Engineer: The target is a DUF4326 domain-containing protein.

Target sequence: MTAPQRIQRRRTKGWRMPEGAVYVGRPTRWGNPFALGSPSGLVREPAVDHPGHDWEYEGRISAAGMRHDYHHADGTFTVVNVRAMTAAESVECYRAYVSGGGWPIDWKPFSAPSLEEIRTKLRGRDLVCWCPLDQPCHADVLLELANGGDR

Starting minibinder: GFELLFELFIERTEENRREVLRILREMLARAPERFRPRIQELIRLIEGAIRGDPEAAFKFYFRLRRLERAVAAQ

Folding the sequences together gives this model.
């Protein structure tokens, strides 16, 4: 018996969902809200809220590769660069999201699946998403959490 | 240890998050000066998470992971 694996979903003719596997991409409850190439997949550099960190999640604007003035409450601003997040940065944001339980969007919070739900529904199952296998993917986080309960 | 803090935090209960707060206060009392500001910020963030601030909870994860990495580099 092999350990549960991440499987890349394909568009090729004849590709079929393996029996017992779970699709974990959007729009399922398992999906990664930090989508590469979307407004929810942006970071700002340097980090404003945490001096000494090189980047942080940018949820306020939708355009990458632009100089942006981050406005502070006291009327000053910090110049930041806004860029698309890497796959690794997206996965780190996903870990924070599932650990914290939510997505901090002012108008509509997303509710992350609980650790109990992840363990109950995903333990022992192969997980399917569109991400190439040579790239970090939120499914790796789900595999770890579902199958790693050491205690 | 850091493993226990993550385990308690991810369960998301107020009880477990108050235990995280208690552990962080103990860590603060014993921490080298260079880490005290980071532990103080973690305390502020977990208090926000307990009050139901999802942004504080999201940031707490990043700050705890960063502290773990900094301690491991010693």
């Amino acid at each position: 018996m092999t350990a549960p694996q991440r499987i890349q979903r394909r568009r090729t003719k004849g590709w079929r969902m393996p029996e017992g596997a779970v699709y974990v991409g959007r729009p399922t409850r398992w999906g990664n809200p930090f989508a590469l190439g979307s407004p929810s997949g942006l970071v700002r550099e340097p980090a404003v809220d945490h001096p000494g960190h090189d980047w942080e999640y940018e949820g306020r604007i939708s355009a990458a590769g632009m100089r942006h003035d981050y406005h502070h409450a006291d009327g000053t601003f910090t110049v930041v660069n806004v860029r698309a997040m890497t796959a690794a940065e997206s996965v780190e944001c996903y870990r924070a999201y599932v650990s914290g339980g939510g997505w901090p969007i002012d108008w509509k919070p997303f509710s992350a699946p609980s650790l109990e739900e992840i363990r109950t529904k995903l333990r022992g199952r192969d997980l399917v998403c569109w991400c190439p296998l040579d790239q970090p993917c939120h499914a790796d986080v789900l595999l770890e959490l579902a199958n790693g309960g050491d205690r | 240890g850091f493993e226990l803090l993550f385990e308690l935090f991810i369960e998301r209960t107020e009880e477990n998050r108050r235990e995280v707060l208690r552990i962080l206060r103990e860590m603060l009392a014993r921490a080298p000066e260079r880490f005290r500001p980071r532990i103080q910020e973690l305390i502020r963030l977990i208090e926000g998470a307990i009050r139901g601030d999802p942004e504080a909870a999201f940031k707490f994860y990043f700050r705890l992971r960063r502290l773990e990495r900094a301690v491991a580099a010693q």

Analyst: The structures and effects on binding are a prediction model's estimates, presumably reasonable, but none is measured.

Engineer: What does Glu11→Arg/Phe58→Tyr/Arg66→Glu do to the binder?

Analyst: In the starting design, our reference, Glu11 and Arg66 form salt bridges with target Arg119 and Glu92, while Phe58 sits among target Phe34, Tyr57, Tyr97 and Trp103. The variant ranks far lower and has no reliable docking. Either charge reversal could create repulsion, and the added hydroxyl may suit the nonpolar pocket poorly.

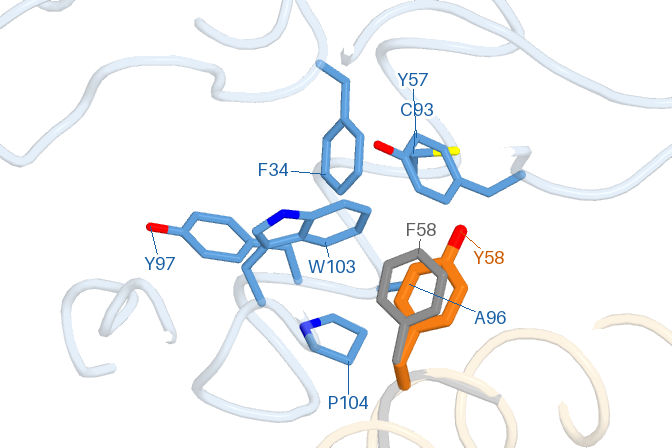
Phe58→Tyr overlaid near target Phe34, Tyr57 and Trp103, with the old side chain gray, the new one orange and target residues blue. Only one of the repeated predictions is pictured each time, with dashes for its possible hydrogen bonds; the text follows the consensus of the predictions, so the two can differ.

Engineer: And Phe62→Tyr/Arg69→Lys, in helix 4?

Analyst: Phe62 rests against target Trp55, Glu92, Cys93 and Ala96, and Arg69 grazes Glu92. By the model, this pair is much less likely to bind. Its placement is uncertain, but burying a hydroxyl at 62 could be costly.

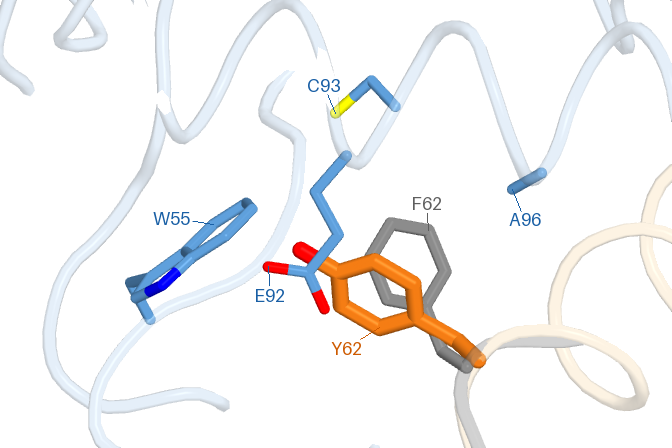
Phe62→Tyr overlaid beside target Trp55, Glu92 and Ala96.

Engineer: What about Glu55→Asp/Phe62→Leu?

Analyst: Glu55 lies near the like-charged target Asp49, and Phe62 occupies the patch just described. This variant ranks higher and becomes the reference. Asp55 hydrogen-bonds to the target backbone at Trp103 and Ile105, while Leu62 keeps Glu92 and Ala96. Binder Arg63 and Arg66 gain salt bridges to target Glu56 and Asp54. Less repulsion or an easier fit could explain the gain.

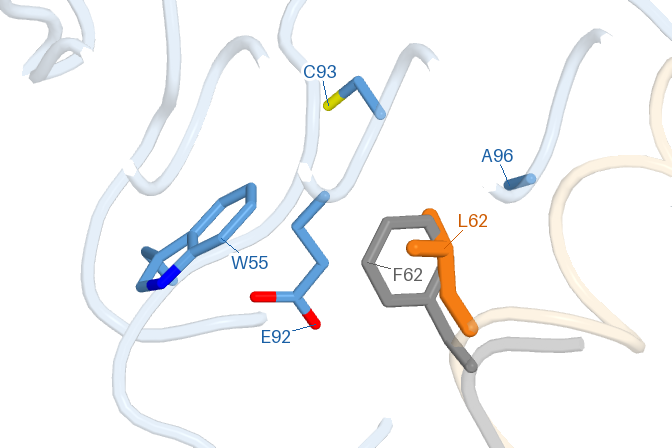
Phe62→Leu beside target Trp55, Glu92 and Ala96.

Engineer: How does Arg17→Lys/Arg65→Val fare?

Analyst: Arg17 hydrogen-bonds to the backbone of target Gly100, and Arg65 only brushes target Arg95. The pair is expected to reduce affinity sharply. No dependable complex emerges; lysine may miss the backbone bond, or the branched valine may weaken helix 4.

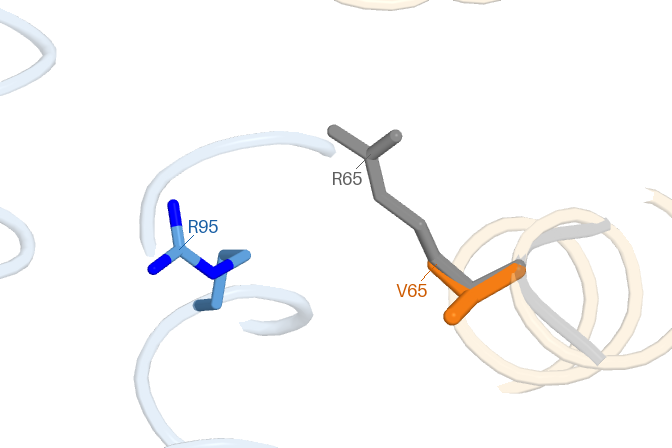
Arg65→Val overlaid next to target Arg95.

Engineer: What happens with Phe9→Met/Arg38→Gln/Glu41→Met?

Analyst: The original residues contact target Gly100, His53 and His50, respectively, with Glu41 making a hydrogen bond. The variant ranks much lower. Met9 hardly reaches target Ser99, and Gln38 and Met41 only skim His50, so the interface probably loosens in two places.

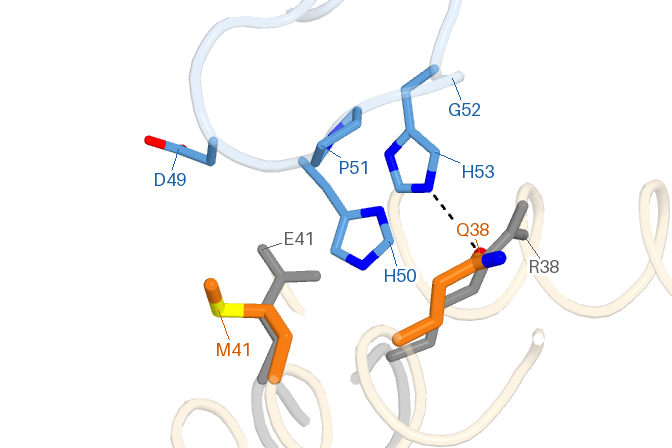
Arg38→Gln/Glu41→Met along the target loop from Asp49 to His53.

Engineer: And Phe9→Met/Glu11→Leu/Arg66→Lys?

Analyst: Phe9 covers target Gly100, Glu11 grazes target Leu115, and Arg66 bridges target Asp54 and Glu92. A large reduction in affinity is expected. Lys66 keeps Asp54 and bonds to the backbone of target Trp55 but loses Glu92, while Met9 and Leu11 make little contact. Both Met9 variants fare poorly, hinting that the ring matters.

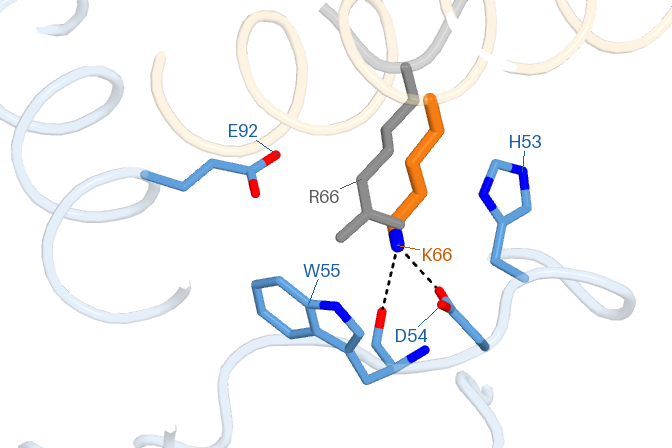
Arg66→Lys among target His53, Asp54, Trp55 and Glu92.

Engineer: What of Ile10→Leu/Leu62→Tyr/Arg66→Glu?

Analyst: Ile10 lies against target Ser99 and Leu115, Leu62 against target Glu92 and Ala96, and Arg66 pairs with its two acids. The model finds binding far less likely and cannot settle on a complex. Glu66 would face negative charges, and Tyr62 recurs in a poor variant, though neither is tested alone.

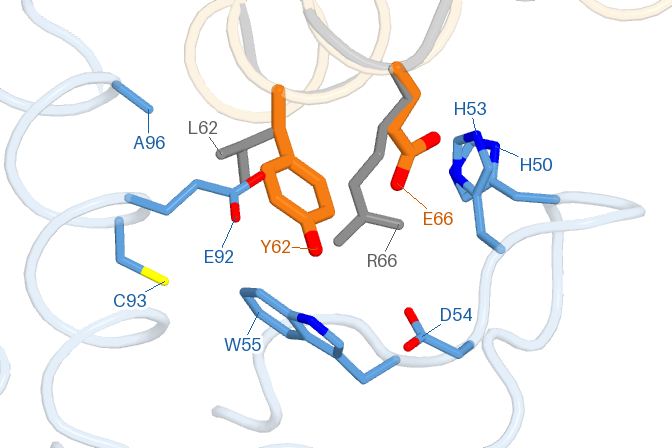
Leu62→Tyr/Arg66→Glu overlaid near target Asp54, Glu92 and Ala96.

Engineer: How about Phe58→Trp/Arg63→Gln?

Analyst: Phe58 fills the aromatic pocket, while Arg63 hydrogen-bonds to target His50 and pairs with Glu56. This ranks far lower, with no trustworthy placement. Tryptophan may be too bulky, and neutral glutamine cannot keep a salt bridge.

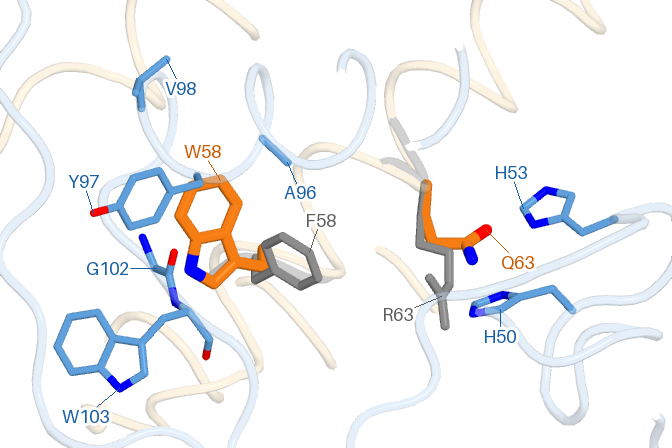
Phe58→Trp/Arg63→Gln overlaid near target His50, Tyr97 and Trp103.

Engineer: And Phe9→Gln/Arg66→His?

Analyst: These replace the ring on target Gly100 and the charge between target Asp54 and Glu92. Predicted affinity falls steeply, and the docking is unresolved. Histidine is shorter than arginine and mostly neutral, so it probably serves the acids poorly, while glutamine gives up aromatic packing.

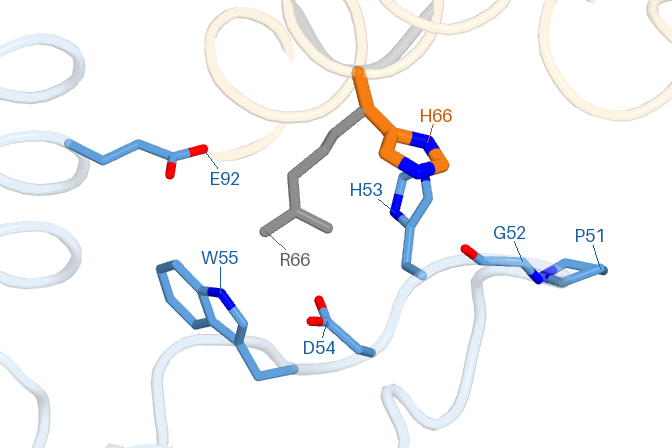
Arg66→His overlaid among target His53, Asp54 and Glu92.

Engineer: What does Arg12→Gln/Pro54→Ala/Asp55→Glu do?

Analyst: Arg12, in a binder loop, hydrogen-bonds to the target backbone at Val98 and Pro113. Pro54 and Asp55 make backbone bonds with target Trp103. The variant ranks about level, so the reference stays. Gln12 bonds to the backbone of target Val98 and Ser99, perhaps standing in for arginine. Ala54 and Glu55 retain only faint contacts, and why that costs so little is unclear.

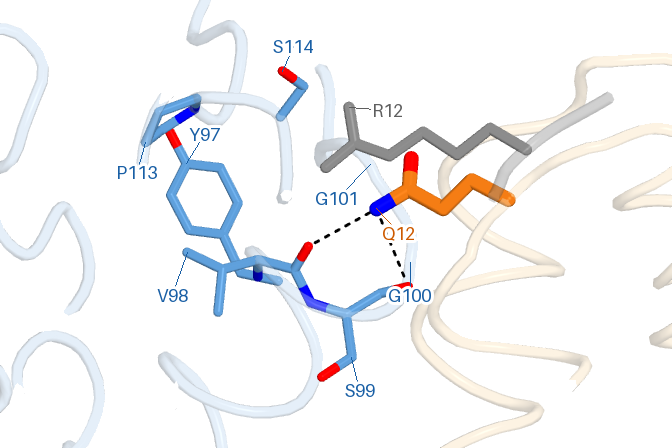
Arg12→Gln near target Val98, Ser99 and Pro113.

Engineer: What about Arg66→Asn alone?

Analyst: Arg66 leans on target His53 as well as pairing with Asp54 and Glu92. This mutation is expected to reduce affinity greatly. Asn66 still touches His53 and even hydrogen-bonds to it, but both salt bridges vanish. The site appears to need positive charge with enough reach.

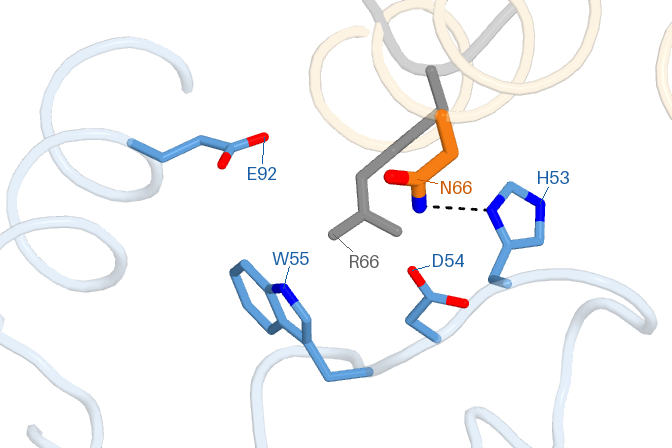
Arg66→Asn beside target His53, Asp54 and Glu92.

Engineer: And Ala57→Leu/Tyr61→Trp?

Analyst: Ala57 lightly touches target Gly100 and Gly102, and Tyr61 lies across target Arg95, Ala96 and Ser99. Binding becomes much less likely, by the model, with no clear arrangement. Both side chains grow, which may hold helix 4 away from the target.

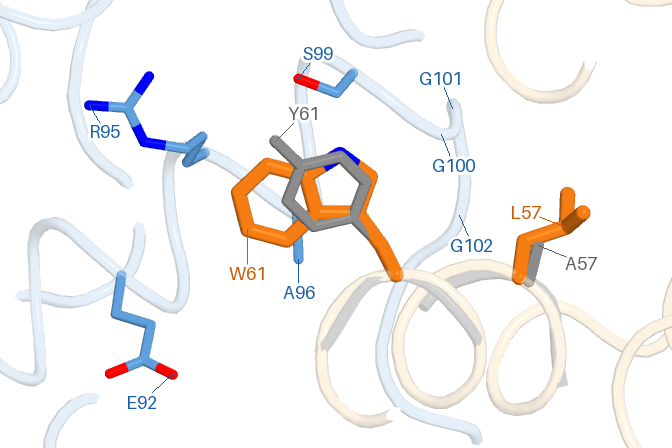
Ala57→Leu/Tyr61→Trp overlaid near target Arg95, Ala96 and Gly100.

Engineer: How does Glu3→Arg/Phe9→Trp/Arg12→Leu compare?

Analyst: Glu3 just reaches target Arg151, Phe9 and Arg12 both contact target Gly100, and Arg12 makes its backbone bonds. The variant ranks far below the reference. No convincing complex is predicted, but leucine's side chain cannot hydrogen-bond, Arg3 might repel Arg151, and Trp9 might crowd the surface.

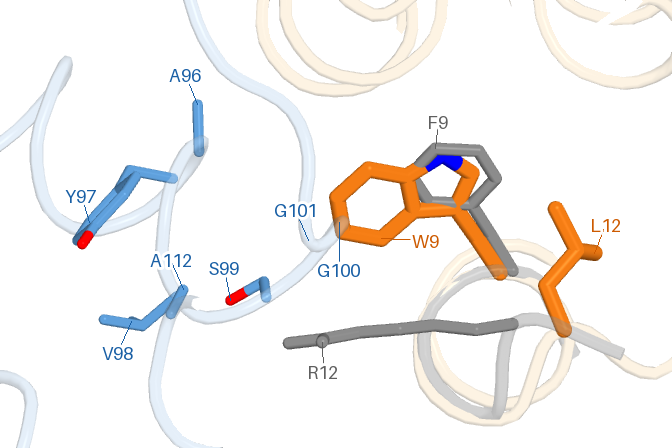
Phe9→Trp/Arg12→Leu overlaid near target Val98, Ser99 and Gly100.

Engineer: What happens with Glu41→His/Asp55→Lys/Arg66→Lys?

Analyst: Glu41 bonds to target His50, Asp55 to the target backbone at Trp103 and Ile105, and Arg66 to target Asp54 and Glu92. Together the mutations are expected to enhance affinity, and this becomes the reference. His41 settles against target Asp49 and His50, Lys55 pairs with target Asp106, and Lys66 retains Asp54. Removing two acids plausibly suits this acidic surface, though no mutation can take sole credit.

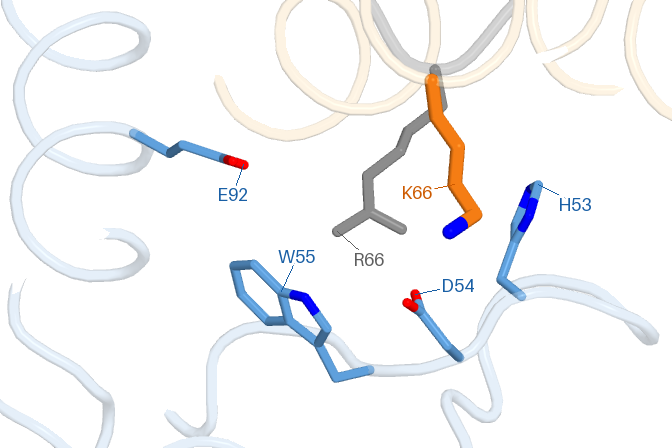
Arg66→Lys near target His53, Asp54 and Glu92.

Engineer: And Arg17→Lys/Lys66→Arg?

Analyst: Arg17 still bonds to the backbone of target Gly100, and Lys66 pairs with target Asp54. Predicted affinity is essentially unchanged, and the reference is kept. Lys17 has no lasting contact, while Arg66 reaches both Asp54 and Glu92. The effects may cancel, or both may be small. Tolerance of Lys17 here casts some suspicion on its earlier partner, Val65.

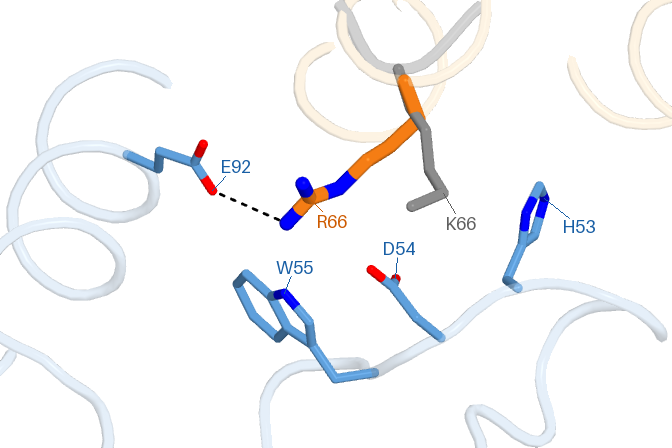
Lys66→Arg beside target Asp54, Trp55 and Glu92.

Engineer: What about Arg12→Leu/Tyr61→Trp/Leu62→Asn?

Analyst: Arg12 bonds to the backbone of target Val98, while Tyr61 and Leu62 cover the target helix around Ala96. This ranks much lower, and the model cannot place it reliably. Leu12 and Trp61 each appear in another poor variant, and Asn62 makes a nonpolar contact polar, so any could contribute.

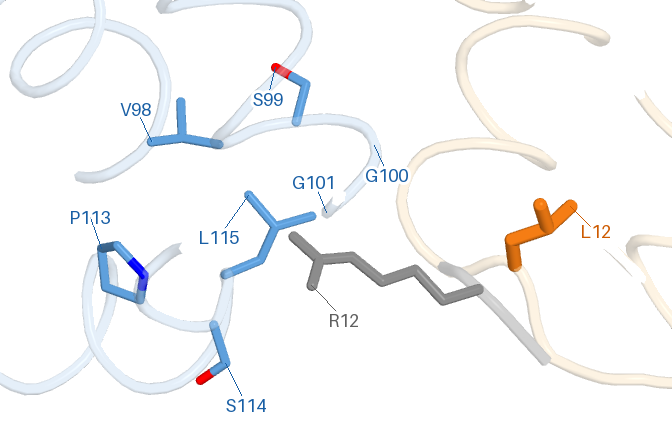
Arg12→Leu overlaid near target Val98, Gly100 and Pro113.

Engineer: And Phe58→Val by itself?

Analyst: Phe58 nestles among target Phe34, Tyr57, Cys93, Ala96, Gly102 and Pro104. The model makes this variant far less likely to bind and gives it no firm position. Valine probably underfills the pocket. Tyrosine and tryptophan also fare poorly, albeit alongside other mutations, suggesting a close fit to phenylalanine.

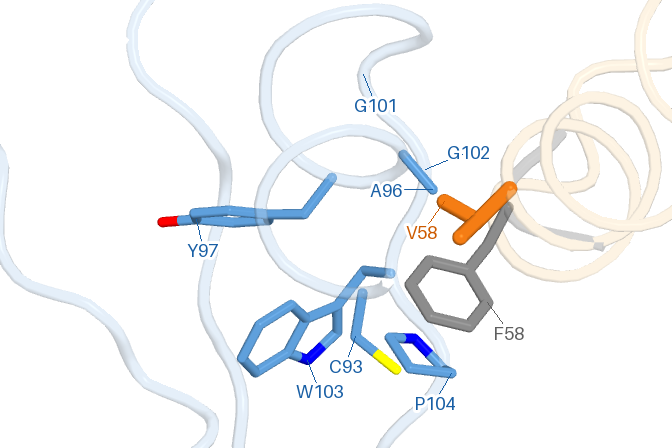
Phe58→Val overlaid among target Cys93, Ala96 and Pro104.

Engineer: What does Pro54→Lys do?

Analyst: Pro54 touches target Trp103 and shares a backbone hydrogen bond with it. The variant ranks higher and takes over as the reference. Lys54 preserves both interactions and also reaches target Phe110. Its long side chain probably adds packing against the aromatic rings.

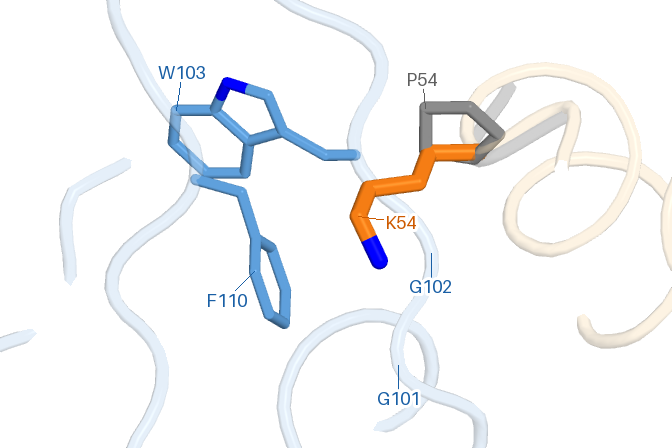
Pro54→Lys beside target Trp103 and Phe110.

Engineer: Which design is best overall?

Analyst: This last one, which ranks far higher than the start and carries Glu41→His/Pro54→Lys/Glu55→Lys/Phe62→Leu/Arg66→Lys.

Final sequence: GFELLFELFIERTEENRREVLRILREMLARAPERFRPRIQHLIRLIEGAIRGDKKAAFKFYLRLRKLERAVAAQ

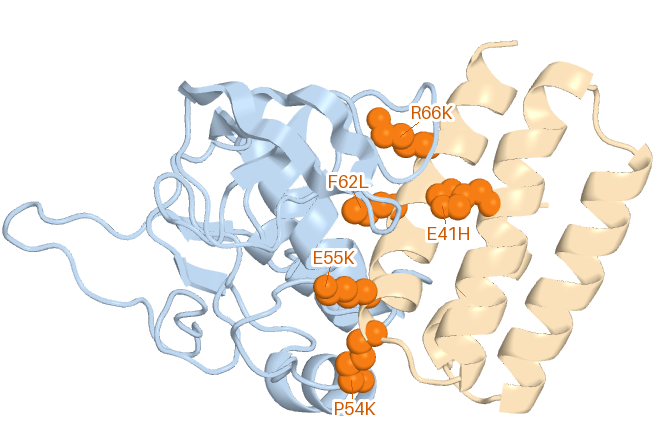
The final complex, with the target pale blue, the binder pale orange and side chains that differ from the start as orange spheres.

Engineer: So what does this target want from a binder?

Analyst: The predictions favor an interface centered on binder helix 4: phenylalanine at 58 in the aromatic pocket, with tyrosine at 61 and leucine at 62 against the target helix. Around that core they favor long, positive side chains: lysine at 54 against target Trp103 and Phe110, and lysine at 55, arginine at 63 and either at 66 facing target Asp106, Asp49 and Asp54, respectively. Binder Phe9, Ile10 and His41 add packing, and position 12 seems to suit a hydrogen-bond donor, arginine or glutamine.

The clearest things to avoid are shrinking Phe58 and removing the positive charge at 66. With less certainty, because the mutations come in groups, the predictions also disfavor extra bulk at 57, 58 or 61, tyrosine or asparagine at 62, leucine at 12, and replacing Phe9.